Biochemist: The target is an E2 ubiquitin-conjugating enzyme from flowering plants: MASPSQASLLLQKQLKDLCKNPVDGFSAGLVDEMKLEFDCFVKFLFLWVIELSDGGFFNAIMTFPQNYPNSPPTVRFTSEVWHPNVYSDGKVCISILHPPGDDPNGYELASERWTPVHTVESIVLSIISMLSSPNDESPANVEAAKEWRERRDDFKKKVGRCVRRSQEMM

The starting nanobody, numbered sequentially along its chain, is: QVQLVESGGGLVQVGGSLRLSCVVSGSVSTLGIMGWYRQAPGKRREMVADINSYGLTAYAGSVKGRFTISRDNAKKTSYLQMNNVKPEDTGVYYCRLLSYRIYWGQGTQVTVSS

This is the structural model for those sequences.
């Protein structure tokens, strides 16, 4: 019979606090108390395309390491997402989710990478910010980044298909 | 609309102290991470200190032990206490708020003189 880890207790507290002071367009819960996973719904994927009447319902899993908050979680969309900062397998690529400390390649400052000040709330806020303001300078999805920069209508069409699929899976 | 207004910058002698304040005004739904960044002429803006809503802090190595960040959530204010300042602390100090967007202040000049 295992005792809850320090990481698990911290996550439960952070999730409880989010229930009390929720972030719009997001809901979360633990998949299993012992696995440190939870569903993450991003309700308003298209904040930068505000004339659409309905947003999508995108699912993601945040997987927290045993030494949280010393190391970042991974975040992976399980719904189809077309976005410059999301890999084709759904993994979210933003600097705060990268290992702490100095980047051996020198592309990111240590202050831009993971630090223990981040919480479930700050990670969610960062993803919401990413969805609304793509970073096309260091993309995870080069095709999506190119469409975002150069063929915005094509980008919107592909994102529109993702939104429709997300609503059909409901 | 959300505005971040810094105050408390100015001239300070080497070894001296200075306290910066940043007030968040306007309607903001959450005060996620509040922080201070600085930029010297010709250099990249760099993080100085961050503080989350639980009071946990992170500091740049160059300021550890000398600078202290704090926040007052009721006043929507963050503070940077700068002690034992050095010439390399000279620069424009910007407050930063992570909410649904990243918000920046206009900056306040800190000049460390001998």

Structural biologist: All structures and binding effects here come from computation, not measurement.

Biochemist: What does N52Y, in CDR2, do in the first round?

Structural biologist: It ranks far worse. The binder's Asn52 rests against the target's Val117 and hydrogen-bonds to its backbone, whereas tyrosine yields no reliable binding arrangement. The ring probably cannot fit that close approach. The starting design remains our template, the best so far.

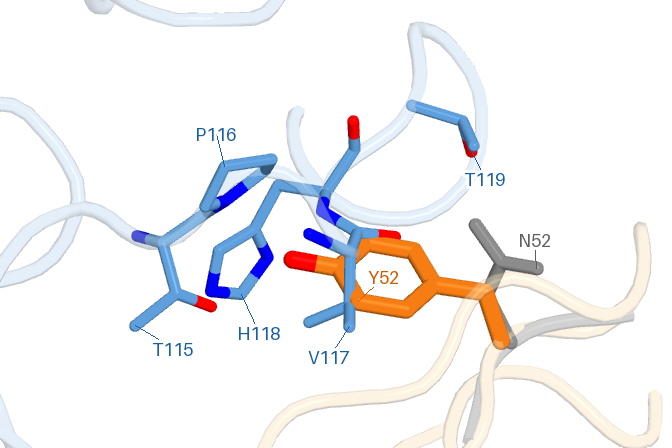
N52Y is overlaid near target Val117 and Thr119, with the old side chain gray, the new orange and target residues blue. Only one of the repeated predictions is pictured each time, with dashes for its possible hydrogen bonds; the text goes by what most predictions agree on, which may be fewer bonds.

Biochemist: What about T30P in CDR1 with L98P in CDR3?

Structural biologist: Together they rank far better and enter the template. Binder position 30 trades a hydrogen bond to target Glu121 and contact with Leu125 for packing against Asn21, while position 98 leaves target Ser122. The nanobody shifts: its Ser29 now hydrogen-bonds to Glu121 and its Leu31 meets target Asp17 and Glu121, although its Ile33 and Tyr100 lose some contacts. Proline may stiffen the loops favorably, but neither mutation can be credited alone.

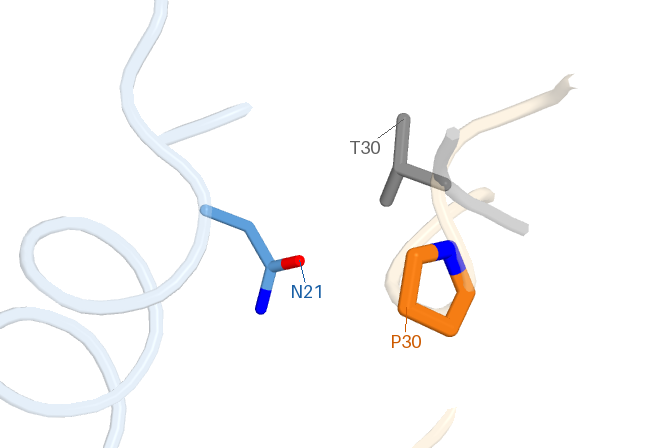
T30P appears beside target Asn21, with the old binder laid onto the new pose.

Biochemist: And Y54D in CDR2 with P98F?

Structural biologist: That pair ranks worse. The binder's Tyr54 lies against target Leu10, Lys13, Gln14, Asp17 and Thr119, hydrogen-bonding to Asp17. Aspartate forms a salt bridge with Lys13 but brings negative charge near Asp17. The pose shifts, and binder Phe98 reaches target Ile96, His118 and Ser122. Lost tyrosine packing and charge repulsion may outweigh those gains.

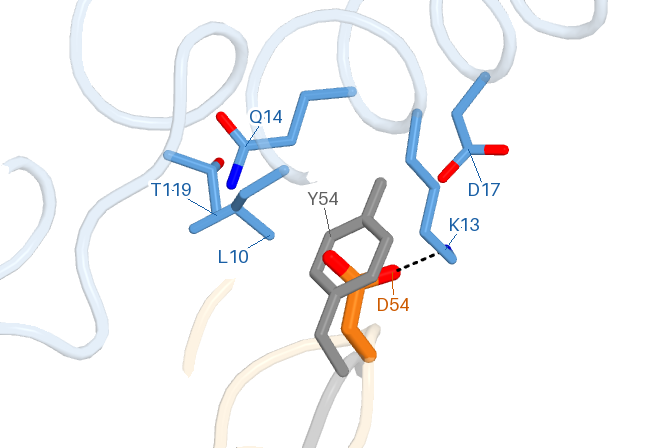
Y54D is shown among target Leu10, Lys13, Gln14, Asp17 and Thr119.

Biochemist: How does S53A, in CDR2, fare?

Structural biologist: It is predicted to be helpful and joins the template. Neither serine nor alanine touches the target consistently, so contacts don't explain the gain.

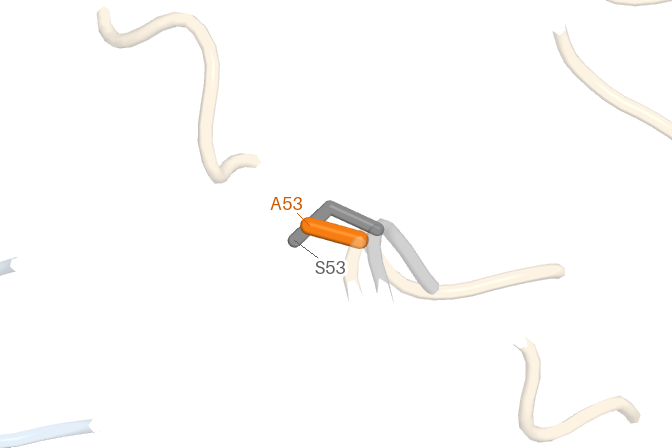
S53A is shown with no target residue close enough to draw.

Biochemist: What happens with L31F in CDR1 plus Y54M?

Structural biologist: They are predicted to be very harmful. The binder's Leu31 and Tyr54 both touch target Asp17, and the variant has no dependable placement. Phenylalanine may crowd that helix, while methionine lacks tyrosine's ring and hydroxyl.

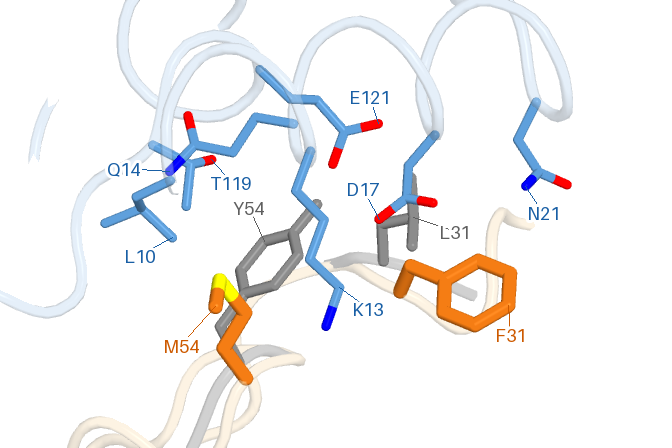
L31F and Y54M are overlaid near target Lys13, Asp17, Asn21 and Glu121.

Biochemist: And Y54G alone?

Structural biologist: It ranks far worse, with no convincing complex. Glycine removes the side chain that covers the target helix from Leu10 to Asp17, suggesting that the binder's Tyr54 is an anchor.

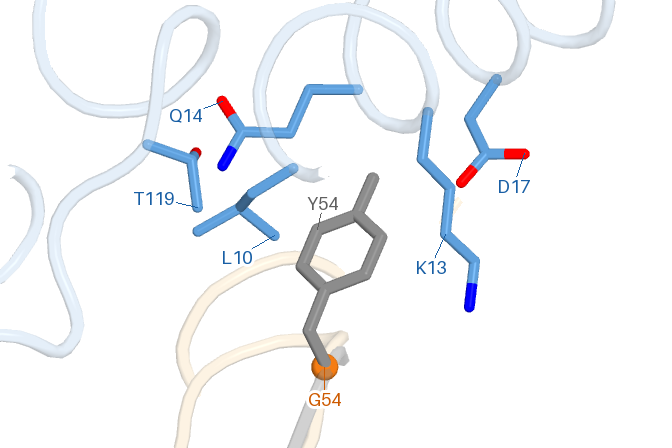
Y54G is overlaid beside target Leu10, Lys13, Gln14 and Asp17.

Biochemist: What does I33Q do in CDR1?

Structural biologist: This mutation is predicted to be very harmful. The binder's Ile33 sits against target Val117 and His118, while glutamine leaves the docking uncertain. A polar amide probably suits that patch less than a compact hydrocarbon does.

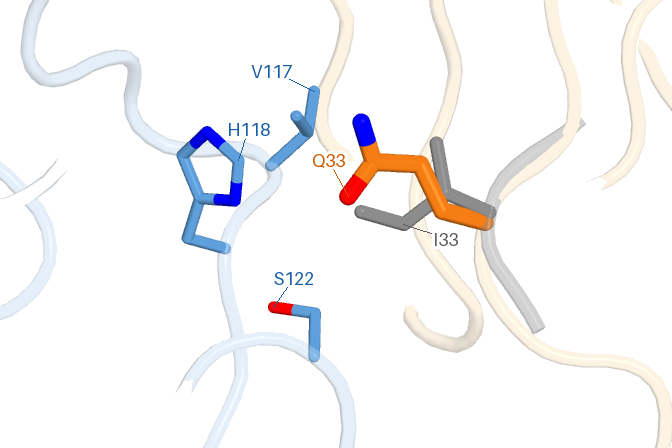
I33Q is overlaid near target Val117, His118 and Ser122.

Biochemist: How about S99L in CDR3?

Structural biologist: Leucine ranks far worse. The binder's Ser99 only grazes target Ser122 and Leu125, and the variant cannot be placed reliably. There may be too little room for a larger side chain.

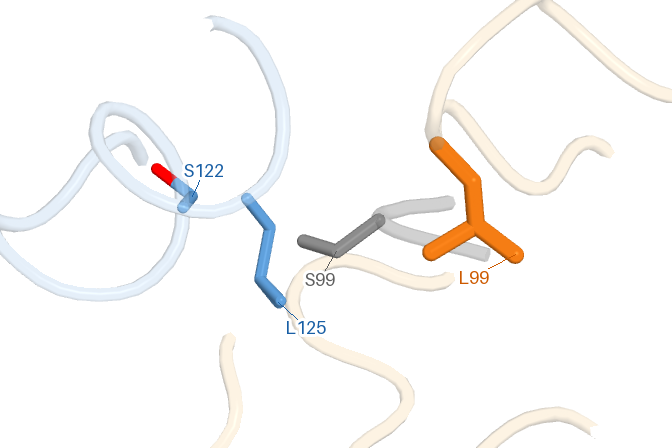
S99L appears beside target Ser122 and Leu125.

Biochemist: What comes of I51E in CDR2?

Structural biologist: It ranks worse. Either residue merely brushes target Val117. Elsewhere, binder Leu56 gains contact with target Pro116, but binder Ser29, Leu31 and Ile33 lose their links to target Glu121, Asp17 and His118, respectively. Position 51 usually faces a nanobody's core, so a charge might unsettle the loops.

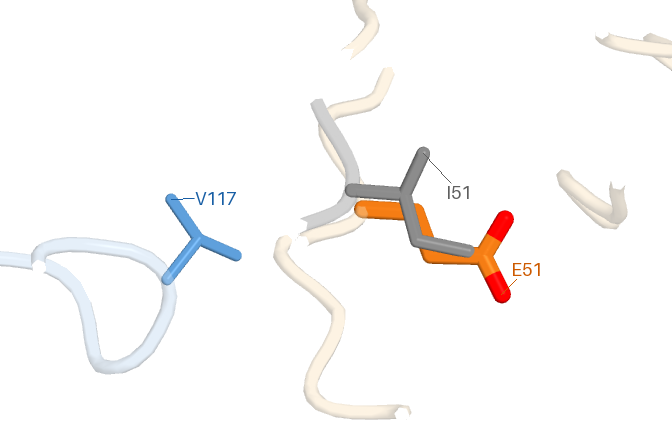
I51E is shown near target Val117.

Biochemist: And I33T combined with Y54W?

Structural biologist: The combination is predicted to be very harmful. The template's packing against target Val117, His118 and the Asp17 helix gives way to an uncertain pose. Threonine is smaller and more polar than isoleucine, and tryptophan is bulkier than tyrosine and lacks its hydroxyl. Either could be responsible.

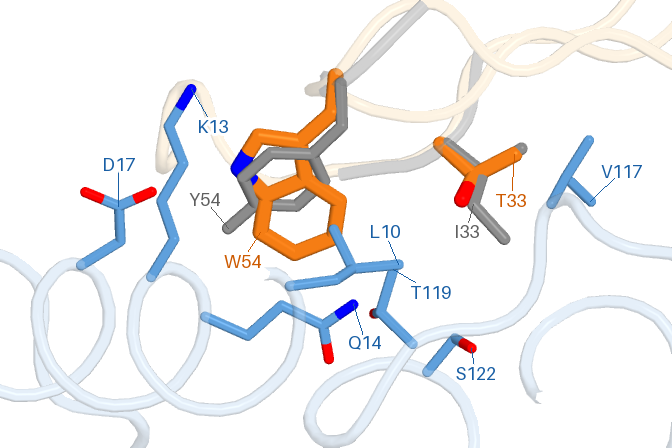
I33T and Y54W are overlaid near target Gln14, Asp17, Val117 and Ser122.

Biochemist: What about I33Y?

Structural biologist: It also ranks far worse, giving no trustworthy arrangement. Tyrosine may be too large where isoleucine meets target Val117 and His118, so both size and polarity seem to matter.

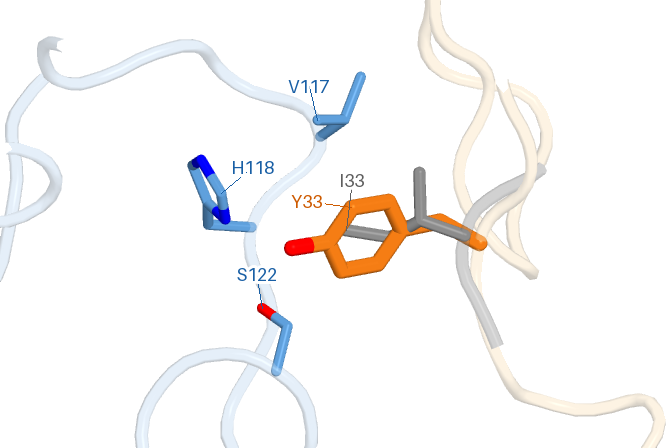
I33Y is overlaid beside target Val117, His118 and Ser122.

Biochemist: How does the round with P30N and Y54N go?

Structural biologist: The design ranks far worse and has no clear binding mode. It gives up both the proline against target Asn21 and the tyrosine against Asp17. Losing tyrosine might suffice, judging by Y54G.

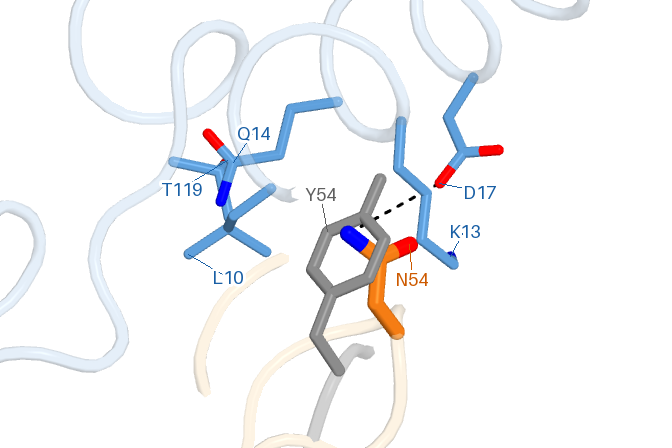
Y54N appears among target Leu10, Lys13, Gln14, Asp17 and Thr119.

Biochemist: And L56I in CDR2 with P98S?

Structural biologist: Those are predicted to be very harmful together. Binder Leu56 touches target Pro69, binder Pro98 has no steady partner, and the variant's placement is unresolved. Altered branching or a looser CDR3 could be the cause.

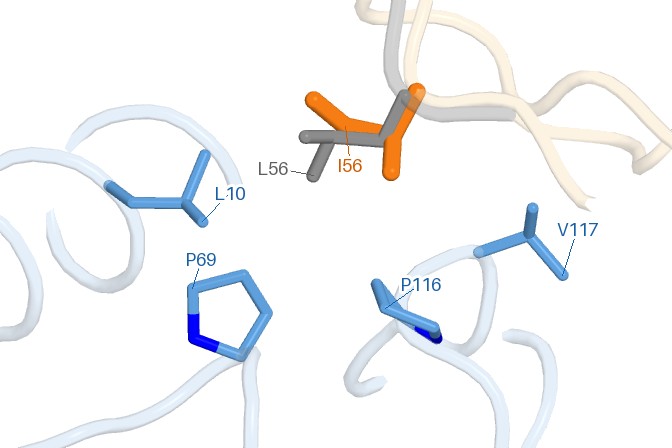
L56I is overlaid near target Leu10, Pro69, Pro116 and Val117.

Biochemist: What does L56V do by itself?

Structural biologist: It is predicted to be harmless, ranking about the same, and isn't kept. Valine meets target Pro116 and Val117 instead of Pro69. Binder Ser99 gains packing with target Ser122 and Leu125, while binder Ala58 leaves target Thr115. These exchanges may cancel out.

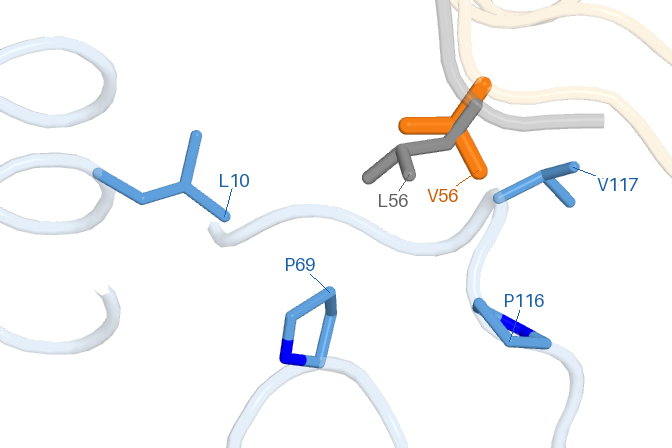
L56V is shown with target Leu10, Pro69, Pro116 and Val117.

Biochemist: How about D50S and T57V, both in CDR2?

Structural biologist: The ranking is essentially unchanged, so the template stays. Binder position 50 goes from packing against target Val117 to skimming it. Position 57 remains marginal, brushing Val117 and now target Pro116 too. Binder Ser99 gains contact with target Leu125, perhaps compensating.

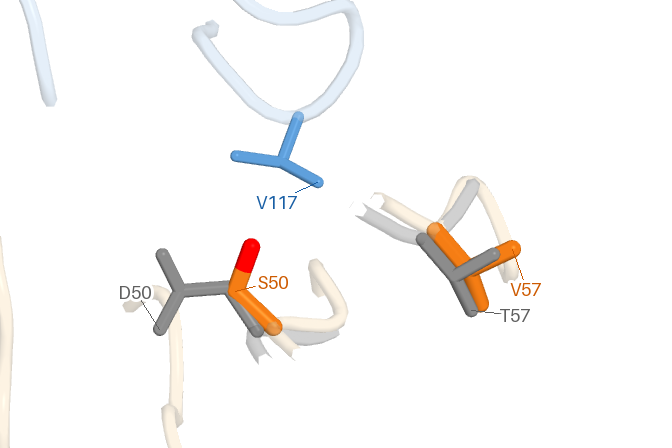
D50S and T57V appear near target Val117.

Biochemist: What follows from G32A in CDR1 with R101G in CDR3?

Structural biologist: This pair ranks better, and both enter the template. Binder position 32 grazes target Glu121 before and after. Position 101 loses its faint contact with target Ser129 and Ser133, while binder Ser99 settles against target Leu125. That packing also appears in the neutral rounds, so contacts don't readily explain the improvement, and neither mutation is tested alone.

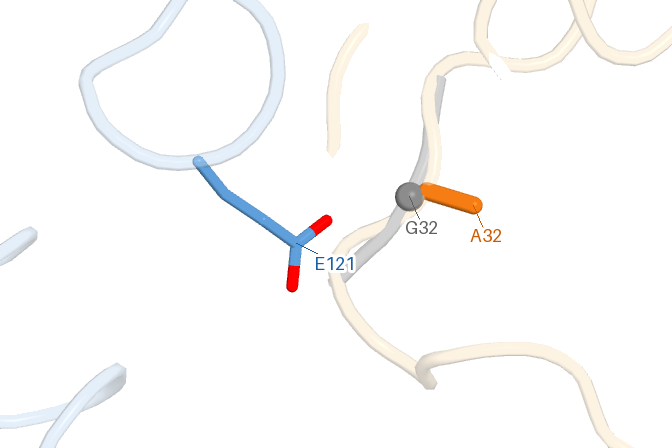
G32A is shown beside target Glu121.

Biochemist: And P30R with N52L?

Structural biologist: They rank far worse, with no credible docking. Arginine replaces the proline against target Asn21, and leucine's side chain cannot make asparagine's hydrogen bond to the target's Val117 backbone. Losing that bond would fit N52Y too, though arginine may contribute.

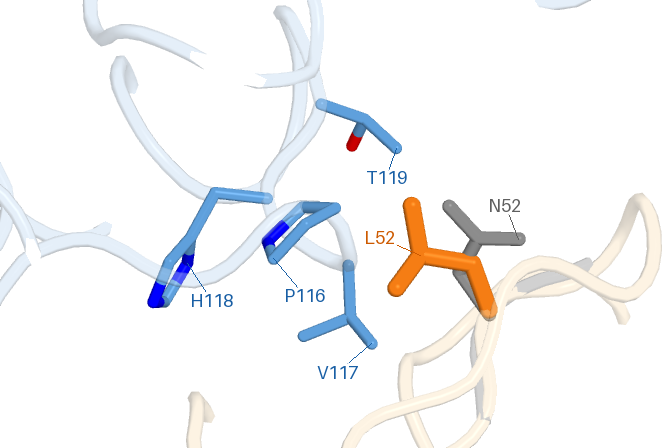
N52L is overlaid near target Pro116, Val117, His118 and Thr119.

Biochemist: Which design comes out best overall?

Structural biologist: The one carrying T30P, G32A, S53A, L98P and R101G, which ranks far better than the start and has a confidently predicted interface: QVQLVESGGGLVQVGGSLRLSCVVSGSVSPLAIMGWYRQAPGKRREMVADINAYGLTAYAGSVKGRFTISRDNAKKTSYLQMNNVKPEDTGVYYCRLPSYGIYWGQGTQVTVSS

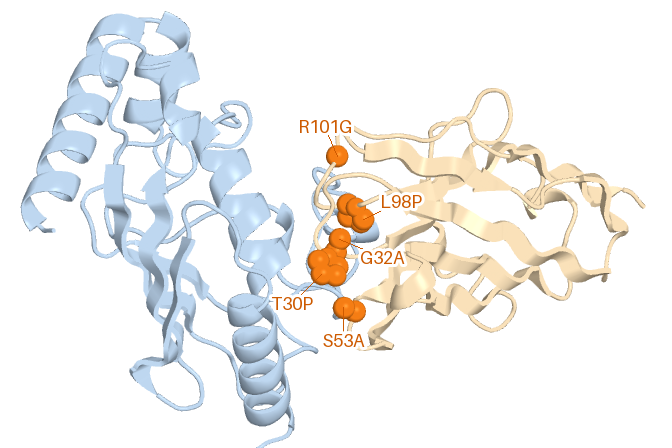
The whole complex shows the target in pale blue, the binder in pale orange and side chains changed from the start as orange spheres.

Biochemist: So what does this target want from a binder?

Structural biologist: The predictions favor three binder anchors. Tyr54 offers a ring to the target's Leu10 to Asp17 helix and a hydrogen bond to Asp17. Asn52 offers a small amide to the target's Val117 backbone, and Ile33 gives compact, nonpolar packing against target Val117 and His118.

Around them, the favored binder has Ser29 hydrogen-bonding to target Glu121, Leu31 against target Asp17 and Glu121, and a small Ser99 beside target Leu125. Paired prolines at binder positions 30 and 98 rank well, as do Ala53 and the combination of Ala32 with Gly101, while position 56 accepts leucine or valine. The predictions argue against replacing the anchors, adding bulk at 99 or putting negative charge at 51.